Engineer: The target is an XRE family transcriptional regulator: MEKINNNLTSWDDHLDNKYGKQGTTTREKYEQEFEAFKIGVLIQEARKKQHLTQEQLAEKVGTTKNYISRIENNASDIRLSTLMRIISEGLGGHLKLSVDI

The starting design is a 94-residue minibinder: SSEELEEVLEEFDSDEEESLVLPPEIVRRAAERAQSPDAPPPRANGVPFLYDPKEQIVQIGFGPHSFQLDLSQPVDLSRLSSLERNMLRRFLRQ

The predicted pose of the binder on its target:
Amino acid sequence: MEKINNNLTSWDDHLDNKYGKQGTTTREKYEQEFEAFKIGVLIQEARKKQHLTQEQLAEKVGTTKNYISRIENNASDIRLSTLMRIISEGLGGHLKLSVDI
Amino acid sequence: SSEELEEVLEEFDSDEEESLVLPPEIVRRAAERAQSPDAPPPRANGVPFLYDPKEQIVQIGFGPHSFQLDLSQPVDLSRLSSLERNMLRRFLRQ
């Protein structure tokens, strides 16, 4: 049982080795990819709470099921206007942004 | 075995994904393939992982988040968060 926690304590070292330490360009890019991944998961979760299939959401937004599926798996290349339409017209939600400087 | 994986990935897209229970061998084979010397380069949309074949544990993560799966037991998706289920799906797809 004690061995399970060794992998957890080494996770930070694993990320540092693979993506560089915090503050480096490579690490920032990896963290940006995680933010896009989270956006996709949030869309999927909101869609399921509304009891919509991917096809039904696509119809509400005026796009395809395949496009919804791509965004839910990876929102990296979504246009802001399209994201706002999915959230508002498709899901009945509101997008709020904040920027830390 | 490729056909088994595609059936599992198709079930992830269903409305009932969160009640899905996976055979641990699906996850184990994905981890062993990714660590093989003959493994192809990682695909886009992969996720980082650490695999301990001795303890039969795989740790999967993305960003600051990670979770562990005990591969001696069936993998019960109802015990995972939505974020963790999506990390697992991405891991299996790579």

What does the site look like?

Analyst: It is mostly helical, with aromatic target residues such as Trp11, Tyr30, Phe34 and Phe37, and polar ones such as Gln44, Glu45 and Lys48. The binder meets it with three strands, several loops and its third helix. All structures and binding effects here are computed, not measured.

Engineer: With the starting design as the baseline, what do Leu50Met, Phe62Glu and His65Thr do?

Analyst: They are predicted to diminish binding greatly. In the baseline's strands, Leu50 lies against target Trp11 and His14, His65 against target Phe34, and Phe62 among target Tyr30, Glu33, Phe34 and Phe37. The mutant cannot be placed reliably. A carboxylate among those rings and beside Glu33 is a plausible cause, though it is not isolated.

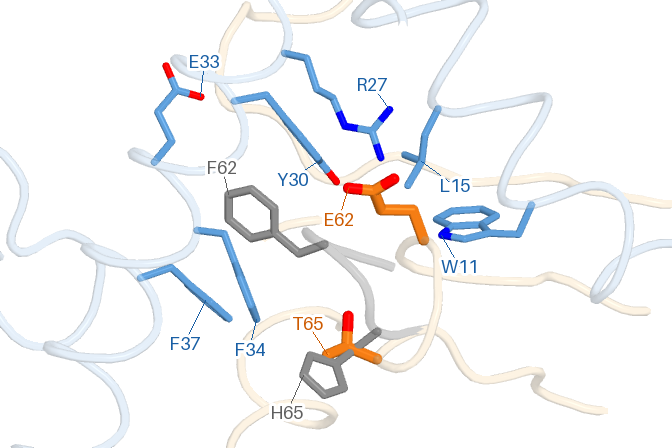
Phe62Glu and His65Thr overlaid on the baseline pose near target Tyr30, Phe34 and Phe37, with old side chains gray, new ones orange and target residues blue. These views use one predicted model apiece and draw its polar contacts as dashes; the text counts only contacts that most of the models share.

Engineer: What about Gly63Ala, Arg90Leu and Arg93His?

Analyst: This mutant is expected to be a much weaker binder. Loop residue 63 loses its backbone hydrogen bond to target Tyr30, and its neighbors lose packing on target Glu33 and Phe34. In helix 3, Leu90 still meets target Phe37, while position 93 has no lasting contact either way. The loop may need glycine's flexibility, but the other mutations could contribute.

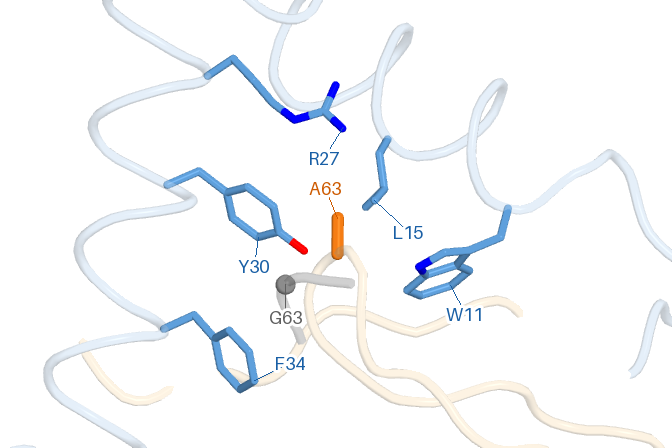
Gly63Ala with target Leu15, Arg27, Tyr30 and Phe34.

Engineer: And Ser14Val, Leu83Ala and Asn86Val?

Analyst: They are expected to hurt badly, leaving no trustworthy pose. Binder Ser14, in helix 1, only grazes target Lys48, but Leu83 and Asn86 in helix 3 both cover target Phe37 and Val41, and Asn86 hydrogen-bonds to target Gln44. Alanine offers less nonpolar surface, and valine's side chain cannot make that bond, so either may matter.

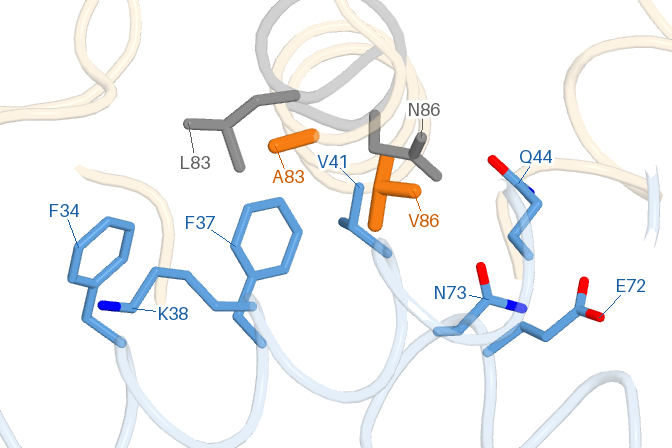
Leu83Ala and Asn86Val overlaid on the baseline pose near target Phe37, Val41 and Gln44.

Engineer: How does Pro64Gly fare?

Analyst: It is predicted to be neutral, so the baseline stays. The binder's loop proline rests on target Phe34, whereas glycine only brushes that ring and target Glu31. This packing seems dispensable.

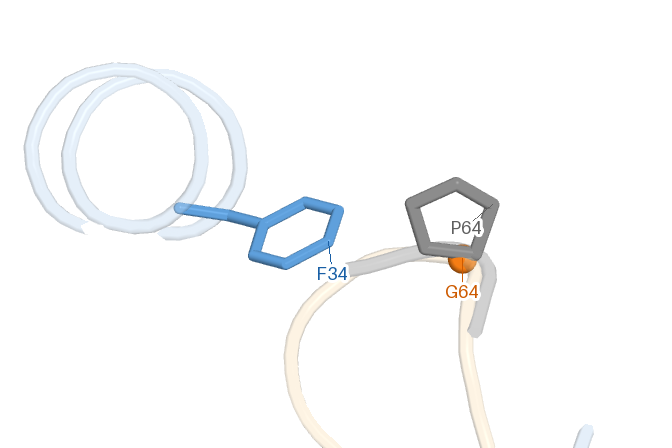
Pro64Gly beside target Phe34.

Engineer: What happens with Gly61Leu, Ser82Arg and Arg89Tyr?

Analyst: They are predicted to be strongly deleterious. In the baseline, Gly61 in strand 2 skims target Trp11, while in helix 3 Ser82 sits against target Glu45 and Arg89 hydrogen-bonds to target Asn73. Added bulk at 61 or 82 might crowd the interface, but the mutant's placement is too uncertain to tell.

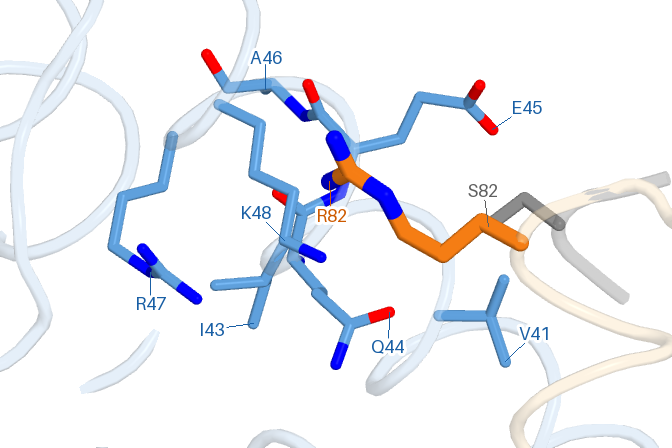
Ser82Arg overlaid on the baseline pose near target Gln44, Glu45 and Lys48.

Engineer: And Phe62Ser, Ser66Glu and Arg89Thr?

Analyst: A far weaker binder is expected, with no dependable pose. The mutations remove the binder's ring from the target's aromatic cluster, put a charge where strand 3 meets target Trp11, and shorten the side chain that reaches target Asn73. Any of these could be costly.

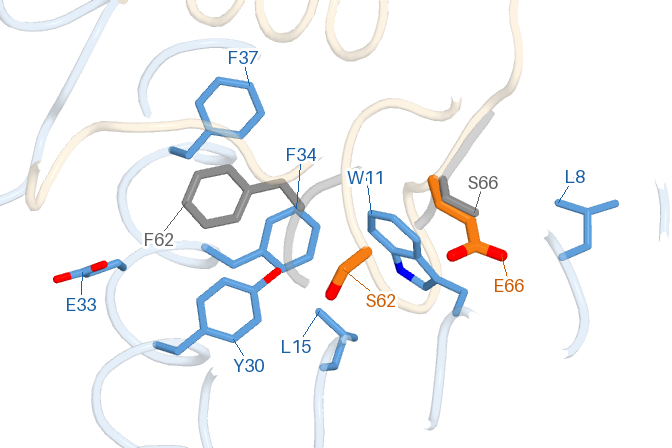
Phe62Ser and Ser66Glu overlaid on the baseline pose near target Trp11, Tyr30, Phe34 and Phe37.

Engineer: What does Leu50Ile do?

Analyst: It is predicted to boost binding, and this mutant becomes the baseline. Isoleucine keeps leucine's contacts with target Trp11 and His14, while binder Asp15 gains packing and a salt bridge with target Lys48. Beta-branched side chains suit strands, so isoleucine may steady strand 1.

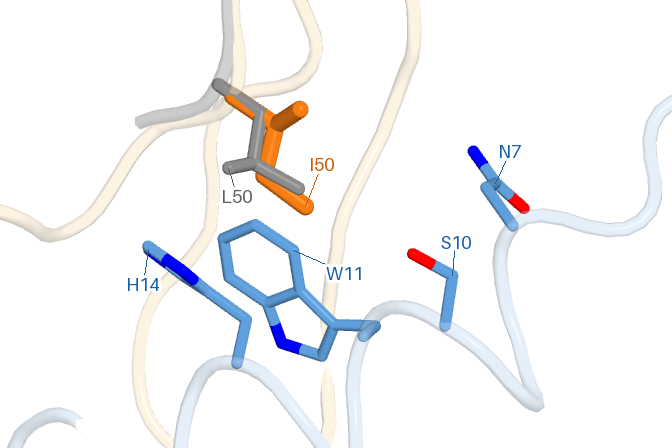
Leu50Ile beside target Trp11 and His14.

Engineer: How about Asp15Leu, Ile50Glu and Gln59Arg?

Analyst: Together they are predicted to be neutral, and they are not kept. Binder Leu15 gives up salt bridges to target Arg47 and Lys48, lying against Lys48 and His51 instead. The pose shifts, with Glu50 hydrogen-bonding to target Thr9 and His14, and Arg59 staying on target Trp11 while bonding to the Thr9 backbone. The new polar contacts may offset the losses.

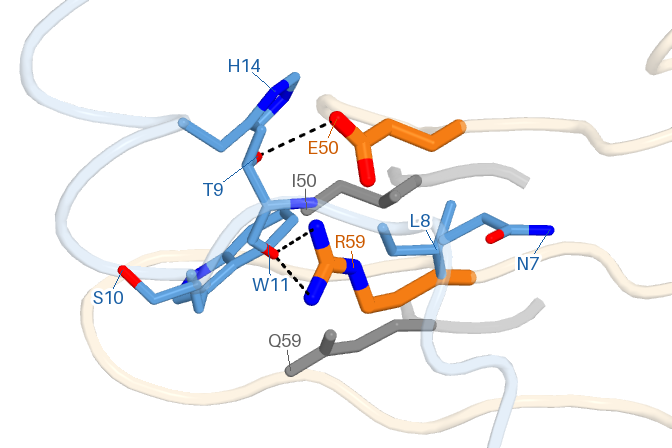
Ile50Glu and Gln59Arg with target Leu8, Thr9, Trp11 and His14.

Engineer: And Phe49Val?

Analyst: It is expected to hurt. This strand 1 residue keeps its backbone hydrogen bond to target His14, and binder residues 42 to 44 gain contacts with target Lys18, Tyr19 and Lys29. However, binder Asp15 loses its salt bridge to target Lys48, and binder Pro48 leaves target Leu15. The contacts alone do not explain the net loss.

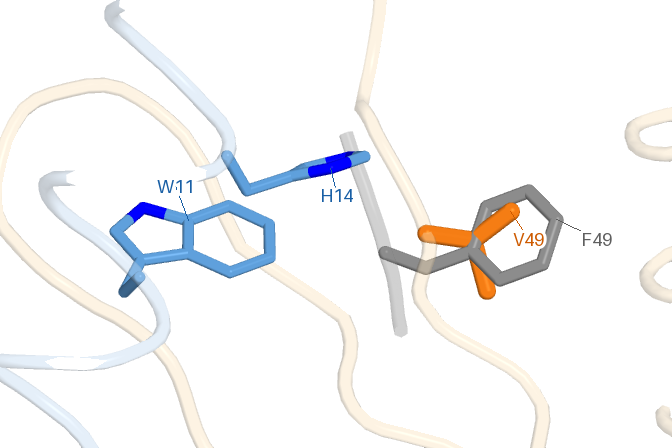
Phe49Val near target Trp11 and His14.

Engineer: What comes of Arg90Ile?

Analyst: It is predicted to diminish binding. In this baseline, the arginine hydrogen-bonds to the backbone of target Asn73. Isoleucine nestles against target Phe37 and Asn73 but has no side-chain donor, and binder Asp15 loses its hold on target Lys48. Nonpolar packing appears a poor substitute for arginine's polar reach.

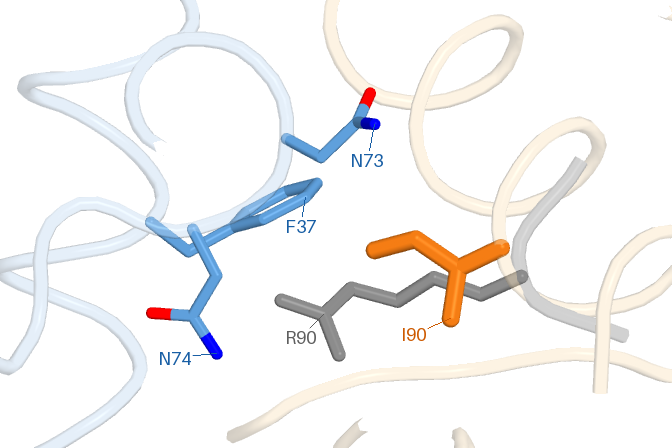
Arg90Ile with target Phe37, Asn73 and Asn74.

Engineer: What about Met87Tyr?

Analyst: It is predicted to be highly deleterious. Methionine in helix 3 touches target Phe37. Tyrosine also reaches target Phe34, but the pose moves and binder Asp15 loses its bridge to target Lys48. A rigid ring may fit here less easily than a flexible chain.

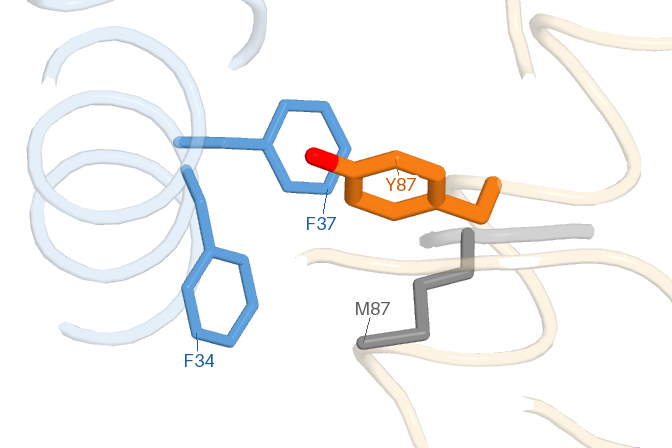
Met87Tyr beside target Phe34 and Phe37.

Engineer: And Glu55Met?

Analyst: This mutant is expected to be a much weaker binder. Neither side chain at this binder loop position makes a persistent target contact, so the contacts offer no explanation.

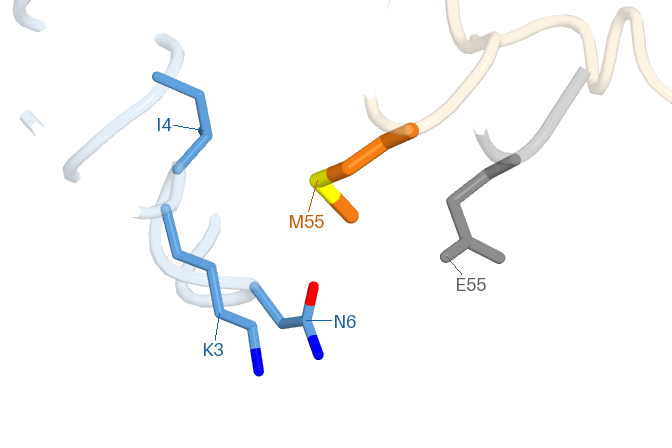
Glu55Met with target Lys3, Ile4 and Asn6.

Engineer: How do Pro23Ser, Phe49Val and Pro64Gly fare together?

Analyst: They are expected to help, and all three join the baseline. Loop position 23 has no stable target contact before or after, Val49 keeps the backbone bond to target His14, and Gly64 just grazes target Phe34. Binder Pro42 gains packing on target Lys18 and Tyr19, and binder Arg43 a backbone bond to Tyr19, while binder Asp15 loses its Lys48 bridge and Pro48 some packing. Separately, Phe49Val is predicted to be deleterious and Pro64Gly neutral, so the gain may come from Pro23Ser or from the combination.

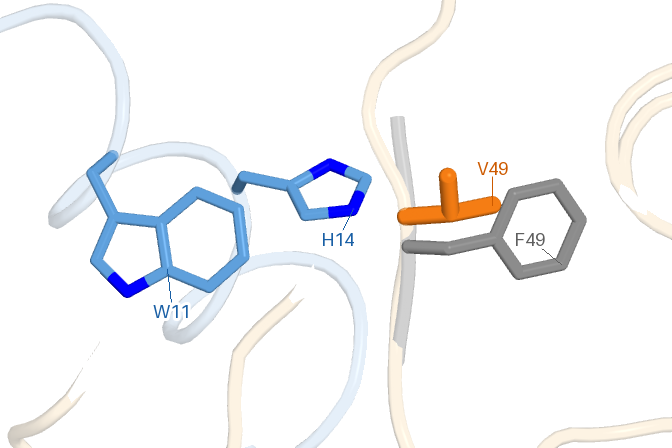
Phe49Val in the triple mutant, near target Trp11 and His14.

Engineer: What do Gln59Ser, Phe62Met and Ser66Met do?

Analyst: Predicted binding is about unchanged, and the baseline stays. Binder positions 59 and 66 still touch target Trp11. Met62 keeps target Phe34 and Phe37 but not Tyr30 or Glu33, and binder Pro48 regains target Leu15. In this combination, a sizable nonpolar chain seems able to replace the ring.

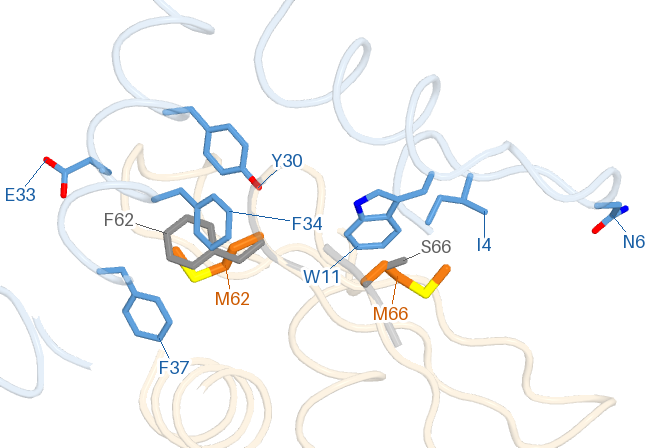
Phe62Met and Ser66Met with target Trp11, Phe34 and Phe37.

Engineer: And Val47Ile?

Analyst: It is predicted to be beneficial and enters the baseline. Neither residue at this loop position holds a target contact, but binder Asp15 recovers its salt bridge to target Lys48. The effect is presumably indirect.

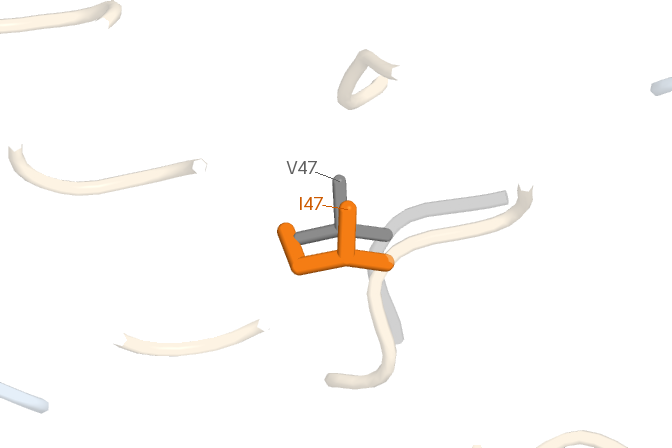
Val47Ile, with no target residue close enough to draw.

Engineer: What about Asn45Ser, Gly46Ala and Gln68Glu?

Analyst: They are predicted to diminish binding sharply. In the binder's loop, position 45 largely withdraws from target Glu33, while 46 still skims target Tyr19 and Tyr30. Position 68 in strand 3 loses its faint contact with target Asn7. Binder Arg43 also loses its bond to target Tyr19, and Asp15 its bridge to target Lys48. An altered loop shape is one possible cause.

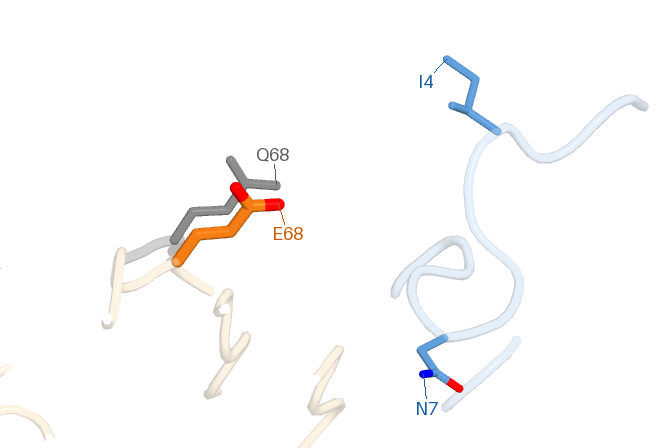
Gln68Glu near target Ile4 and Asn7.

Engineer: And Gln59Glu, Phe62Gln and Asn86Tyr?

Analyst: They are expected to hurt severely, and no reliable pose emerges. The binder gains a charge where it meets target Asn7 and Trp11, a polar amide at the aromatic cluster, and a bulky ring where asparagine bonds to target Gln44. Their effects cannot be separated.

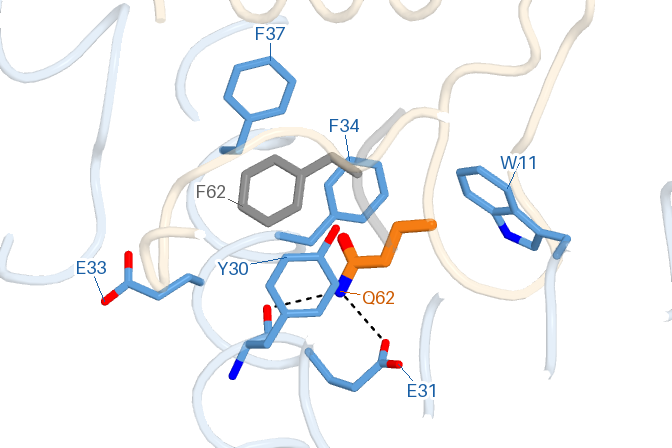
Phe62Gln with target Tyr30, Glu33, Phe34 and Phe37.

Engineer: Which design comes out best overall?

Analyst: The one carrying Pro23Ser, Val47Ile, Phe49Val, Leu50Ile and Pro64Gly. It is expected to be a much stronger binder than the start, and its interface is confidently predicted. Its sequence is: SSEELEEVLEEFDSDEEESLVLSPEIVRRAAERAQSPDAPPPRANGIPVIYDPKEQIVQIGFGGHSFQLDLSQPVDLSRLSSLERNMLRRFLRQ

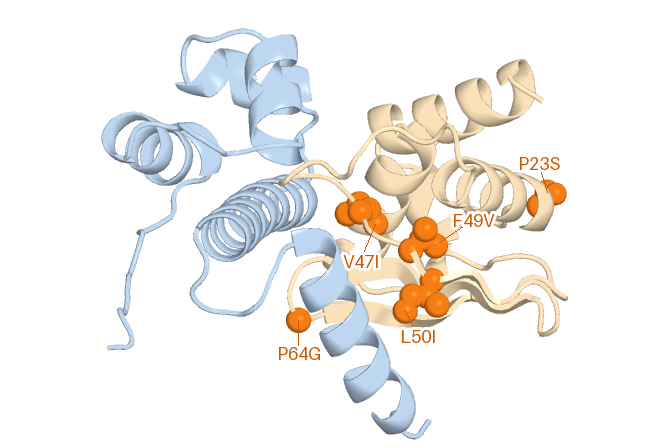
The final complex, with the target pale blue, the binder pale orange and side chains that differ from the start as orange spheres.

Engineer: So what does this target want from a binder?

Analyst: The predictions favor nonpolar cover for its aromatic surface: binder Ile50 on target Trp11 and His14, phenylalanine or perhaps methionine at 62 on target Phe34 and Phe37, and binder Leu83 and Met87 against that same Phe37. Around these, they favor polar partners: binder Asn86 for target Gln44, Arg89 and Arg90 for target Asn73, and acidic Asp15 and Glu17 for target Lys48, though the Asp15 bridge is not essential. Binder residues 43, 49 and 63 add backbone hydrogen bonds.

They disfavor tyrosine at binder position 87, isoleucine at 90 and methionine at 55. Polar residues at 62 and replacements for glycines 46, 61 and 63 also look risky, although that evidence comes only from combined mutations.